# Minibinder variants against 2-iminobutanoate/2-iminopropanoate deaminase

The target was 2-iminobutanoate/2-iminopropanoate deaminase.

Target sequence: MPKQVINPPTVHTPIGRGYAHAVRVGNTVYIAGQVALDAQGNLVGKGDIRAQTEQVFRNLQAVLEACGGSLRDLVKITVYLVRAEDIPTFREVRSRYLPQEPPASTLVVISRLASPDFLVEVEGIAVIGG

Starting minibinder sequence: SEEEEEERRKRRAIRNLIRILRNILKKGSISEKAYEEFQLNSQIFGKVDKKLAAAIYRLVVKIYQRGGEKGLSDEERKELEEFIKELEEILKQ

This is the structural model for those sequences.
Amino acid sequence: MPKQVINPPTVHTPIGRGYAHAVRVGNTVYIAGQVALDAQGNLVGKGDIRAQTEQVFRNLQAVLEACGGSLRDLVKITVYLVRAEDIPTFREVRSRYLPQEPPASTLVVISRLASPDFLVEVEGIAVIGG
Amino acid sequence: SEEEEEERRKRRAIRNLIRILRNILKKGSISEKAYEEFQLNSQIFGKVDKKLAAAIYRLVVKIYQRGGEKGLSDEERKELEEFIKELEEILKQ
Repeated sequence: MPKQVINPPTVHTPIGRGYAHAVRVGNTVYIAGQVALDAQGNLVGKGDIRAQTEQVFRNLQAVLEACGGSLRDLVKITVYLVRAEDIPTFREVRSRYLPQEPPASTLVVISRLASPDFLVEVEGIAVIGG
Repeated sequence: SEEEEEERRKRRAIRNLIRILRNILKKGSISEKAYEEFQLNSQIFGKVDKKLAAAIYRLVVKIYQRGGEKGLSDEERKELEEFIKELEEILKQ
């Protein structure tokens, strides 16, 4: 099946940086890790895990909407945090964005993300349509 | 200046989008090469009008995913024509 690159204008641009926000193969969408950047590339919520997590879910939603889907179509997420004390806040925000039929989930705490300003990154897999 | 350069880039992106959408109307589909070009110009245009850019993007993604089968529906043709008109209005500003 041919792959389809999806880089919606509603999230920060990856063009020229060697990755796509999502790649679709058939009904399966592979979603690059989303970080707390708005569509203009500005950090949202410096030092603030709640604000950063909300922006990450908004970015996931924007990517999925560009594919004709929604957060409901997520079947798997992988969550990267850098501070273990942020787990409860992350879970609270996640429950608001993914209230029913949650995806399969992995959550890990790692030493750092690509920028020291990023407290959270979430990648995912969605199945849309069919 | 940087402001003038960015304005030129934004206007060029709009002209490129109009050309790409007209070619979709003419051919009933979008090639892989045109889709790659569309992606670049859509990102730039998103800085001008985020809502319109998102609406155009979603339609073109749907058309590309379909791969040319069945051609364009009447509704899709109407949407493309309206988007072209909206883009042309922005260029007049």

All structures and effects described here are computational predictions, and none was tested experimentally.

## 1. K50A

Binder K50, in helix 3, lay against T10 in a target loop. The predicted verdict on K50A was neutral for binding, and the starting design remained the current lead. Alanine only grazed T10, which suggested that neither the lysine's charge nor its contact had contributed much on balance.

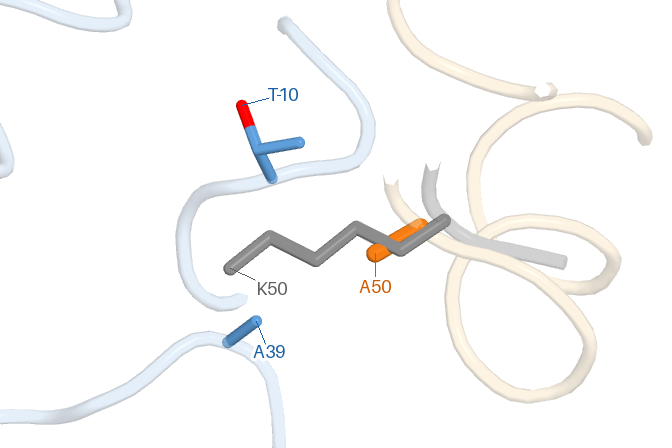
K50A beside target T10 and A39, with the old side chain gray, the new one orange and target residues blue. Here and below, any dashes link polar atoms that lie close in one sampled model; the text goes by what most predictions agree on, which may be fewer bonds.

## 2. Y64W

Binder Y64, in helix 3, rested against Q4 on a target strand. In silico, Y64W lowered affinity, and it was dropped. The variant could not be placed reliably on the target. A larger ring system may have been hard to accommodate beside the polar glutamine.

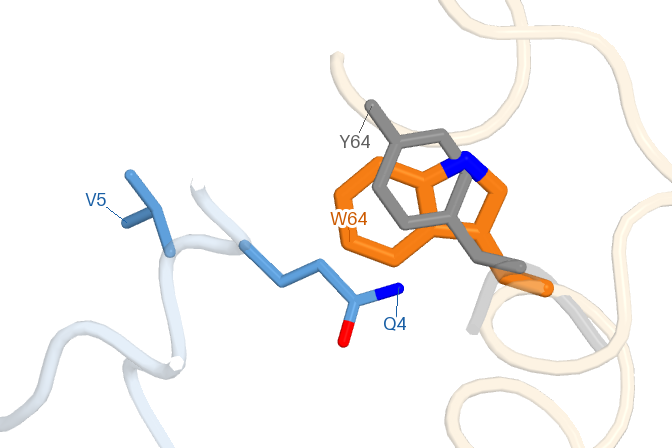
Y64W with target Q4 and V5.

## 3. Q43T

Binder Q43, in helix 2, hydrogen-bonded to the backbone of target N7 and P8 and to T13, and leaned against T13 and I15. With Q43T, the complex was predicted to form less readily, and the lead was unchanged. No dependable binding geometry emerged. Threonine is polar but short, and probably could not reach across this loop.

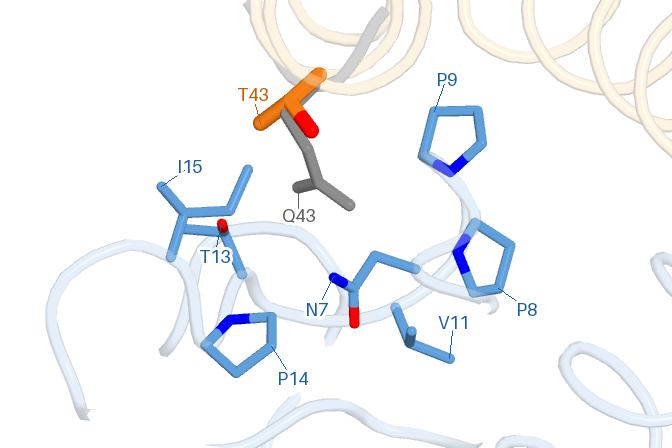
Q43T with target N7, P8, P9, V11, T13, P14 and I15.

## 4. Q43Y

Q43Y put an aromatic residue in place of the same glutamine, which bridged target N7, P8 and T13. With tyrosine installed, the design was predicted to be an inferior binder and was set aside. Its placement was uncertain. Tyrosine offers length and a hydroxyl, but its rigid ring was perhaps unable to direct that one donor toward the loop's backbone.

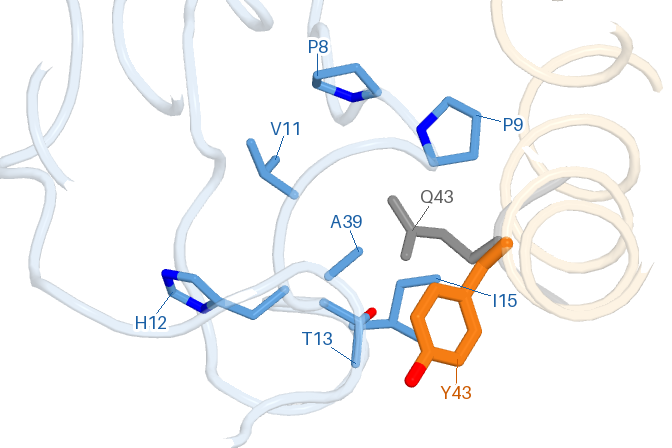
Q43Y with target P8, P9, V11, H12, T13, I15 and A39.

## 5. Q43F

Q43F introduced a nonpolar ring where the binder's glutamine had both bonded to the target loop and touched T13 and I15. By the model's reckoning, this variant bound more weakly than the current lead, so Q43 stayed. Again the docking was unreliable. The threonine, tyrosine and phenylalanine results together suggested a need for reach, flexibility and hydrogen-bond donors in one side chain.

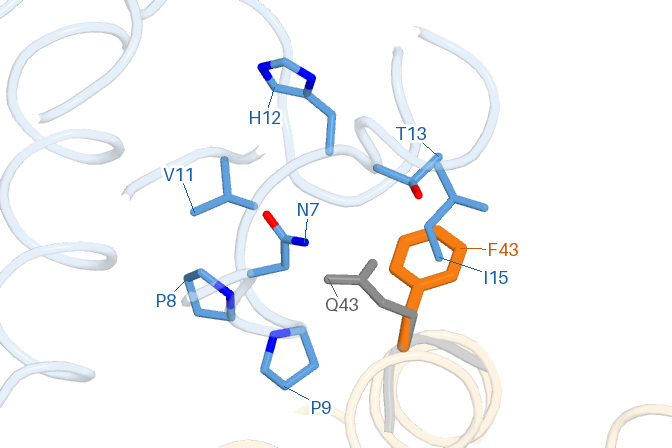
Q43F with target N7, P8, P9, V11, H12, T13 and I15.

## 6. K50I

K50I replaced the helix 3 lysine next to target T10 with a branched hydrocarbon. The mutation was judged stabilizing for binding in the prediction, and the variant became the current lead. I50 kept the contact with T10, and binder Q65 gained one with target Q4. Isoleucine plausibly offered the threonine a firmer nonpolar surface than either flexible lysine or small alanine.

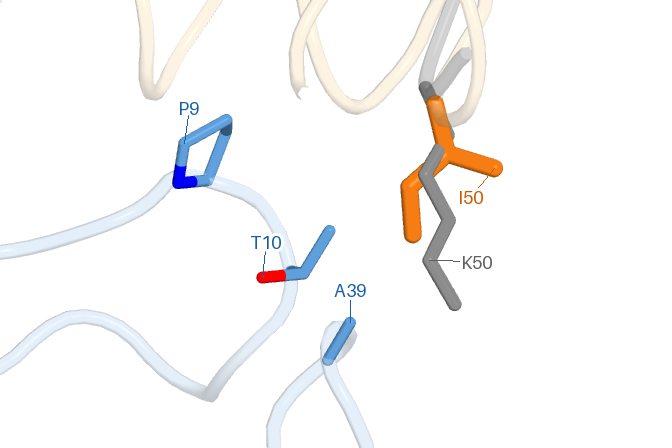
K50I with target P9, T10 and A39.

## 7. S42D

Binder S42, in helix 2, made only glancing contact with target P9. In silico, S42D reduced affinity relative to the K50I lead and was not retained. The model found no convincing arrangement for the complex. A carboxylate beside the nonpolar proline ring may have lost water without gaining a partner.

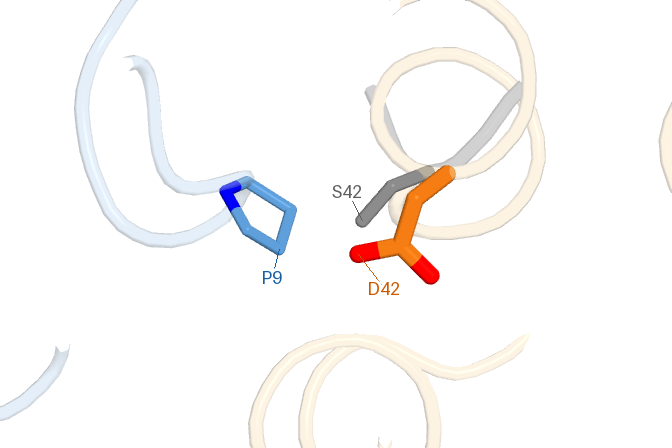
S42D with target P9.

## 8. S42Q

S42Q placed a longer, uncharged side chain where the binder's serine had brushed target P9. The complex was expected to form less readily, and serine was kept. The binding mode was poorly defined. Because both a charged and a neutral replacement fared badly, limited room near P9 was a simpler explanation than charge alone.

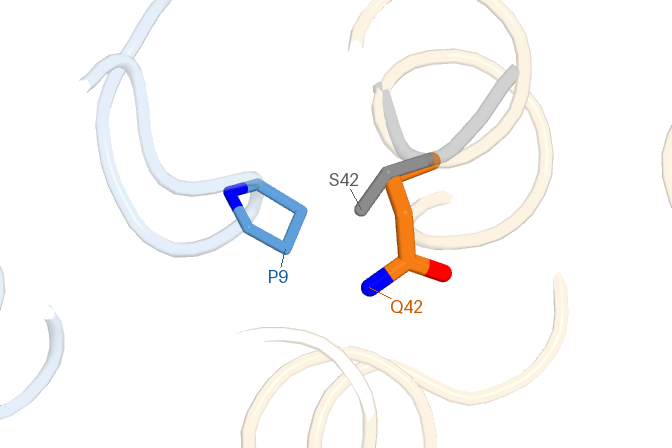
S42Q with target P9.

## 9. A53K

Binder A53, in helix 3, sat against the ring of target P9. With A53K installed, the design was predicted to be a far inferior binder, and the mutation was discarded. No trustworthy complex was obtained. The alanine methyl probably allowed a close approach to the proline that a long, charged side chain obstructed.

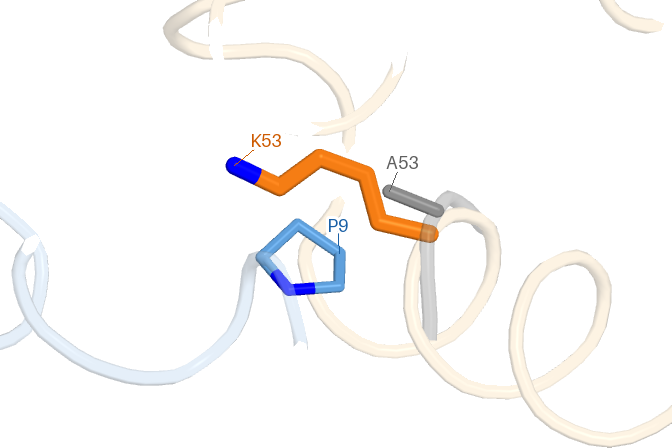
A53K with target P9.

## 10. R58G

Binder R58, in helix 3, skimmed E65 and A66 on a target helix. The model rated the R58G variant a weaker binder than the current lead, which was retained. G58 had no persistent contact with the target. The arginine's faint contacts explained little, although glycine may have loosened the binder helix or removed a distant attraction to target E65.

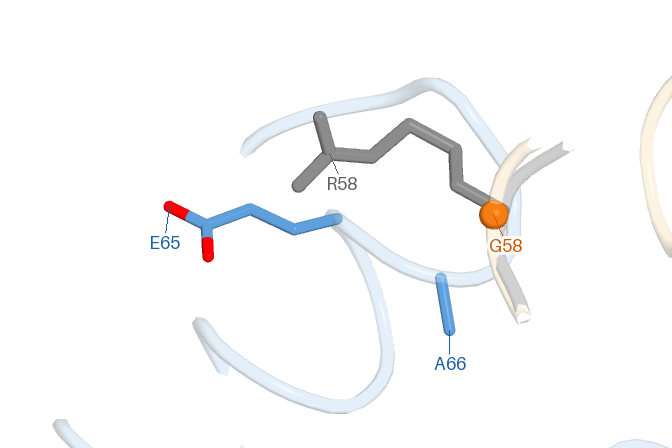
R58G with target E65 and A66.

## 11. Q43R

Q43R lengthened and charged the helix 2 residue that had bonded to target N7, P8 and T13. The computed verdict was stabilizing for binding, and Q43R joined K50I in the current lead. R43 kept the hydrogen bonds to the backbone of N7 and P8 and added one to the backbone of V11. It still lay against T13, but lost the hydrogen bond there and the contact with I15. A flexible chain ending in several donors probably suited the loop's carbonyls, a combination that threonine and the aromatics lacked.

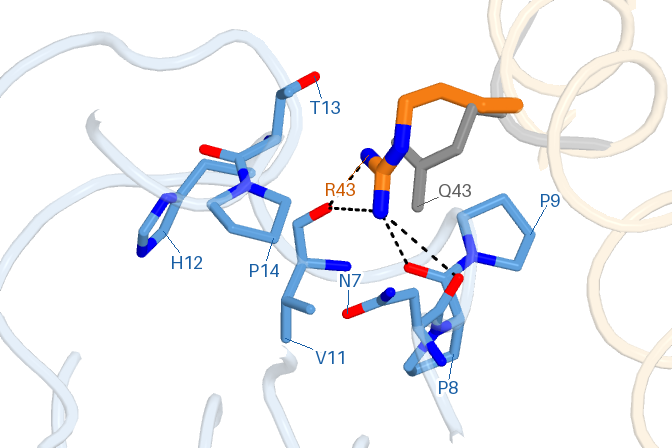
Q43R with target N7, P8, P9, V11, H12, T13 and P14.

## 12. R58N

In this lead, binder R58 lay at the fringe of target E65, A66 and G68. In silico, R58N lowered affinity sharply, and it was rejected. The variant had no well-supported position on the target. Asparagine removes the positive charge and favors helices less than arginine does, but the marginal contacts did not account for so large an effect.

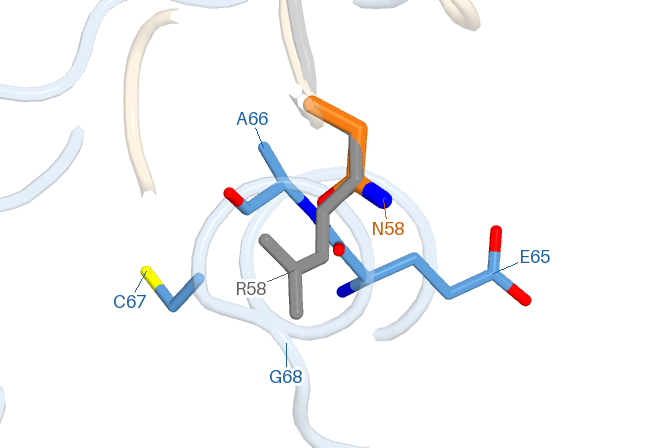
R58N, laid onto the earlier design's pose, with target E65, A66, C67 and G68.

## 13. Y57N

Binder Y57, in helix 3, hydrogen-bonded to the backbone of target N7 and nestled against N7, P8, P9 and A66. With Y57N, the complex was predicted to form far less readily, so tyrosine stayed. The docked arrangement became uncertain. Asparagine can form hydrogen bonds, but it probably had neither the reach nor the broad face needed to span the target's proline pair and neighboring helix.

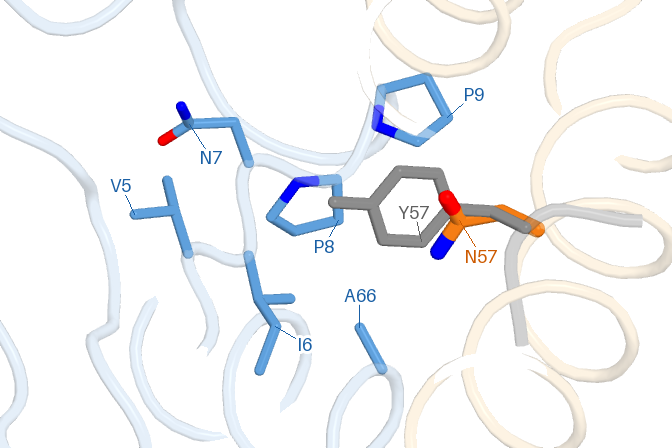
Y57N with target V5, I6, N7, P8, P9 and A66.

## 14. Y64D

Y64D exchanged the binder ring resting on target Q4 for a short acidic group. With aspartate installed, the design was predicted to be a far superior binder, and it became the current lead, carrying K50I and Q43R as well. D64 hydrogen-bonded to Q4. Elsewhere, binder Y35 regained a contact with Q4 seen in the starting design, and binder Q65 gained a hydrogen bond to the backbone of target G26. Taken with the tryptophan result, this suggested that a compact acceptor matched the glutamine amide better than a ring and let neighboring residues settle closer.

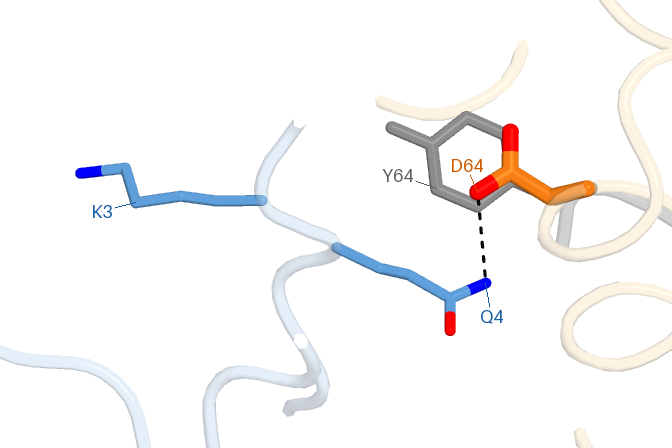
Y64D with target K3 and Q4.

## 15. Q39M

Binder Q39, in helix 2, hydrogen-bonded to the backbone of V5 on the target strand. By the model's reckoning, the Q39M variant bound more weakly than the current lead, and it was not adopted. M39 touched V5 but made no hydrogen bond. Methionine is similar in size to glutamine, so the loss probably reflected a backbone group left without its polar partner.

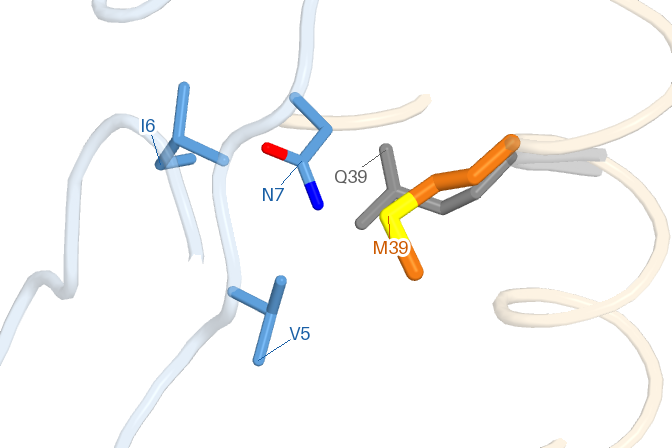
Q39M with target V5, I6 and N7.

## 16. R58H

R58H put an imidazole in place of the binder arginine bordering target E65, A66 and G68. The change was predicted to be destabilizing for binding, and R58 was kept. H58 grazed the same residues, so the contacts did not explain the result. Glycine, asparagine and the mostly neutral histidine all give up positive charge and helix propensity, either of which may have mattered.

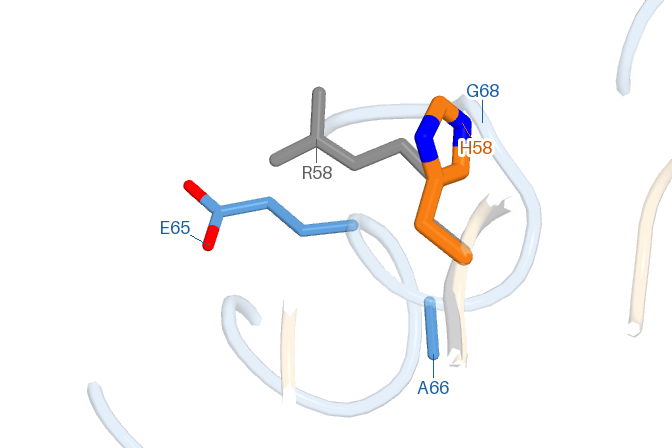
R58H with target E65, A66 and G68.

## 17. V61S

Binder V61, in helix 3, hydrogen-bonded through its own backbone to target Q4. In silico, V61S decreased affinity, leaving the lead unchanged. S61 preserved that bond and added one to the backbone of target A66. The extra bond apparently did not pay for the loss of valine's nonpolar bulk or the cost of taking a hydroxyl out of water.

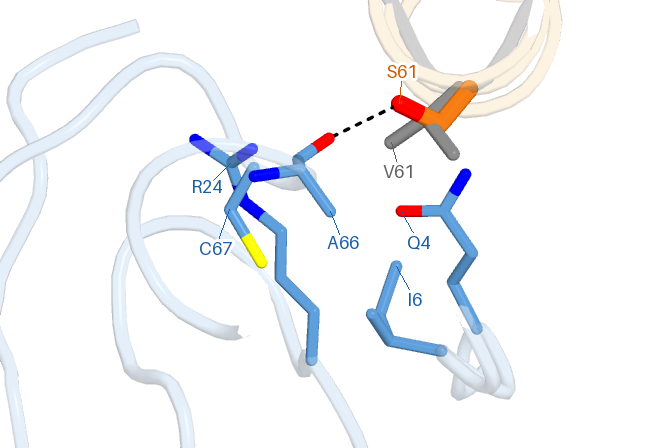
V61S with target Q4, I6, R24, A66 and C67.

## Final design and target preferences

The best design carried Q43R, K50I and Y64D. It was predicted to bind far better than the starting design, with a confidently modelled interface.

Final sequence: SEEEEEERRKRRAIRNLIRILRNILKKGSISEKAYEEFQLNSRIFGKVDIKLAAAIYRLVVKIDQRGGEKGLSDEERKELEEFIKELEEILKQ

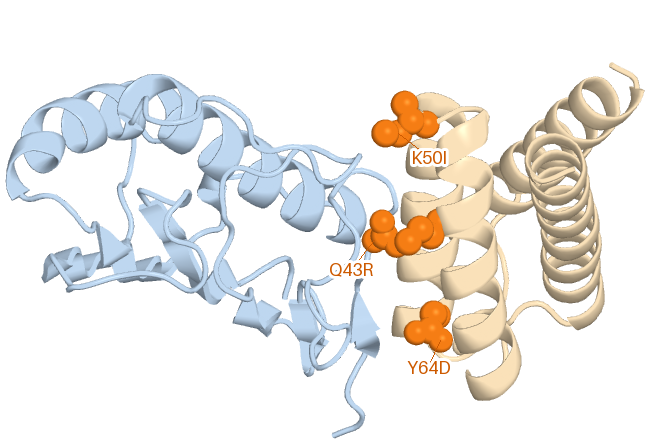
The final complex, with the target pale blue, the binder pale orange and the side chains that differ from the start shown as orange spheres.

The predictions favored polar partners along the target's Q4–V5 strand and the backbone of the following loop. On the binder, these were a long, flexible donor at position 43 (arginine, reaching N7, P8 and V11), a hydrogen-bonding amide at 39 (glutamine, to V5) and a compact acceptor at 64 (aspartate, to Q4). Binder Y35 also engaged Q4 and V5, and binder Q65 bonded to R24 and G26, although neither was varied.

Around target P8, P9 and T10, the predictions favored close nonpolar fit from the binder: the broad ring of Y57, which also bonded to N7, the small methyl of A53 and a branched hydrophobe at 50. Binder S42, R58 and V61 were each preferred to every replacement tried, despite their modest contacts.

The predictions argued against larger side chains at binder positions 42 and 53 beside target P9, a short or aromatic residue at 43, and added ring bulk at 64. They also disfavored trading away the amide at 39 or the ring at 57, or giving up valine at 61 for an extra hydrogen bond.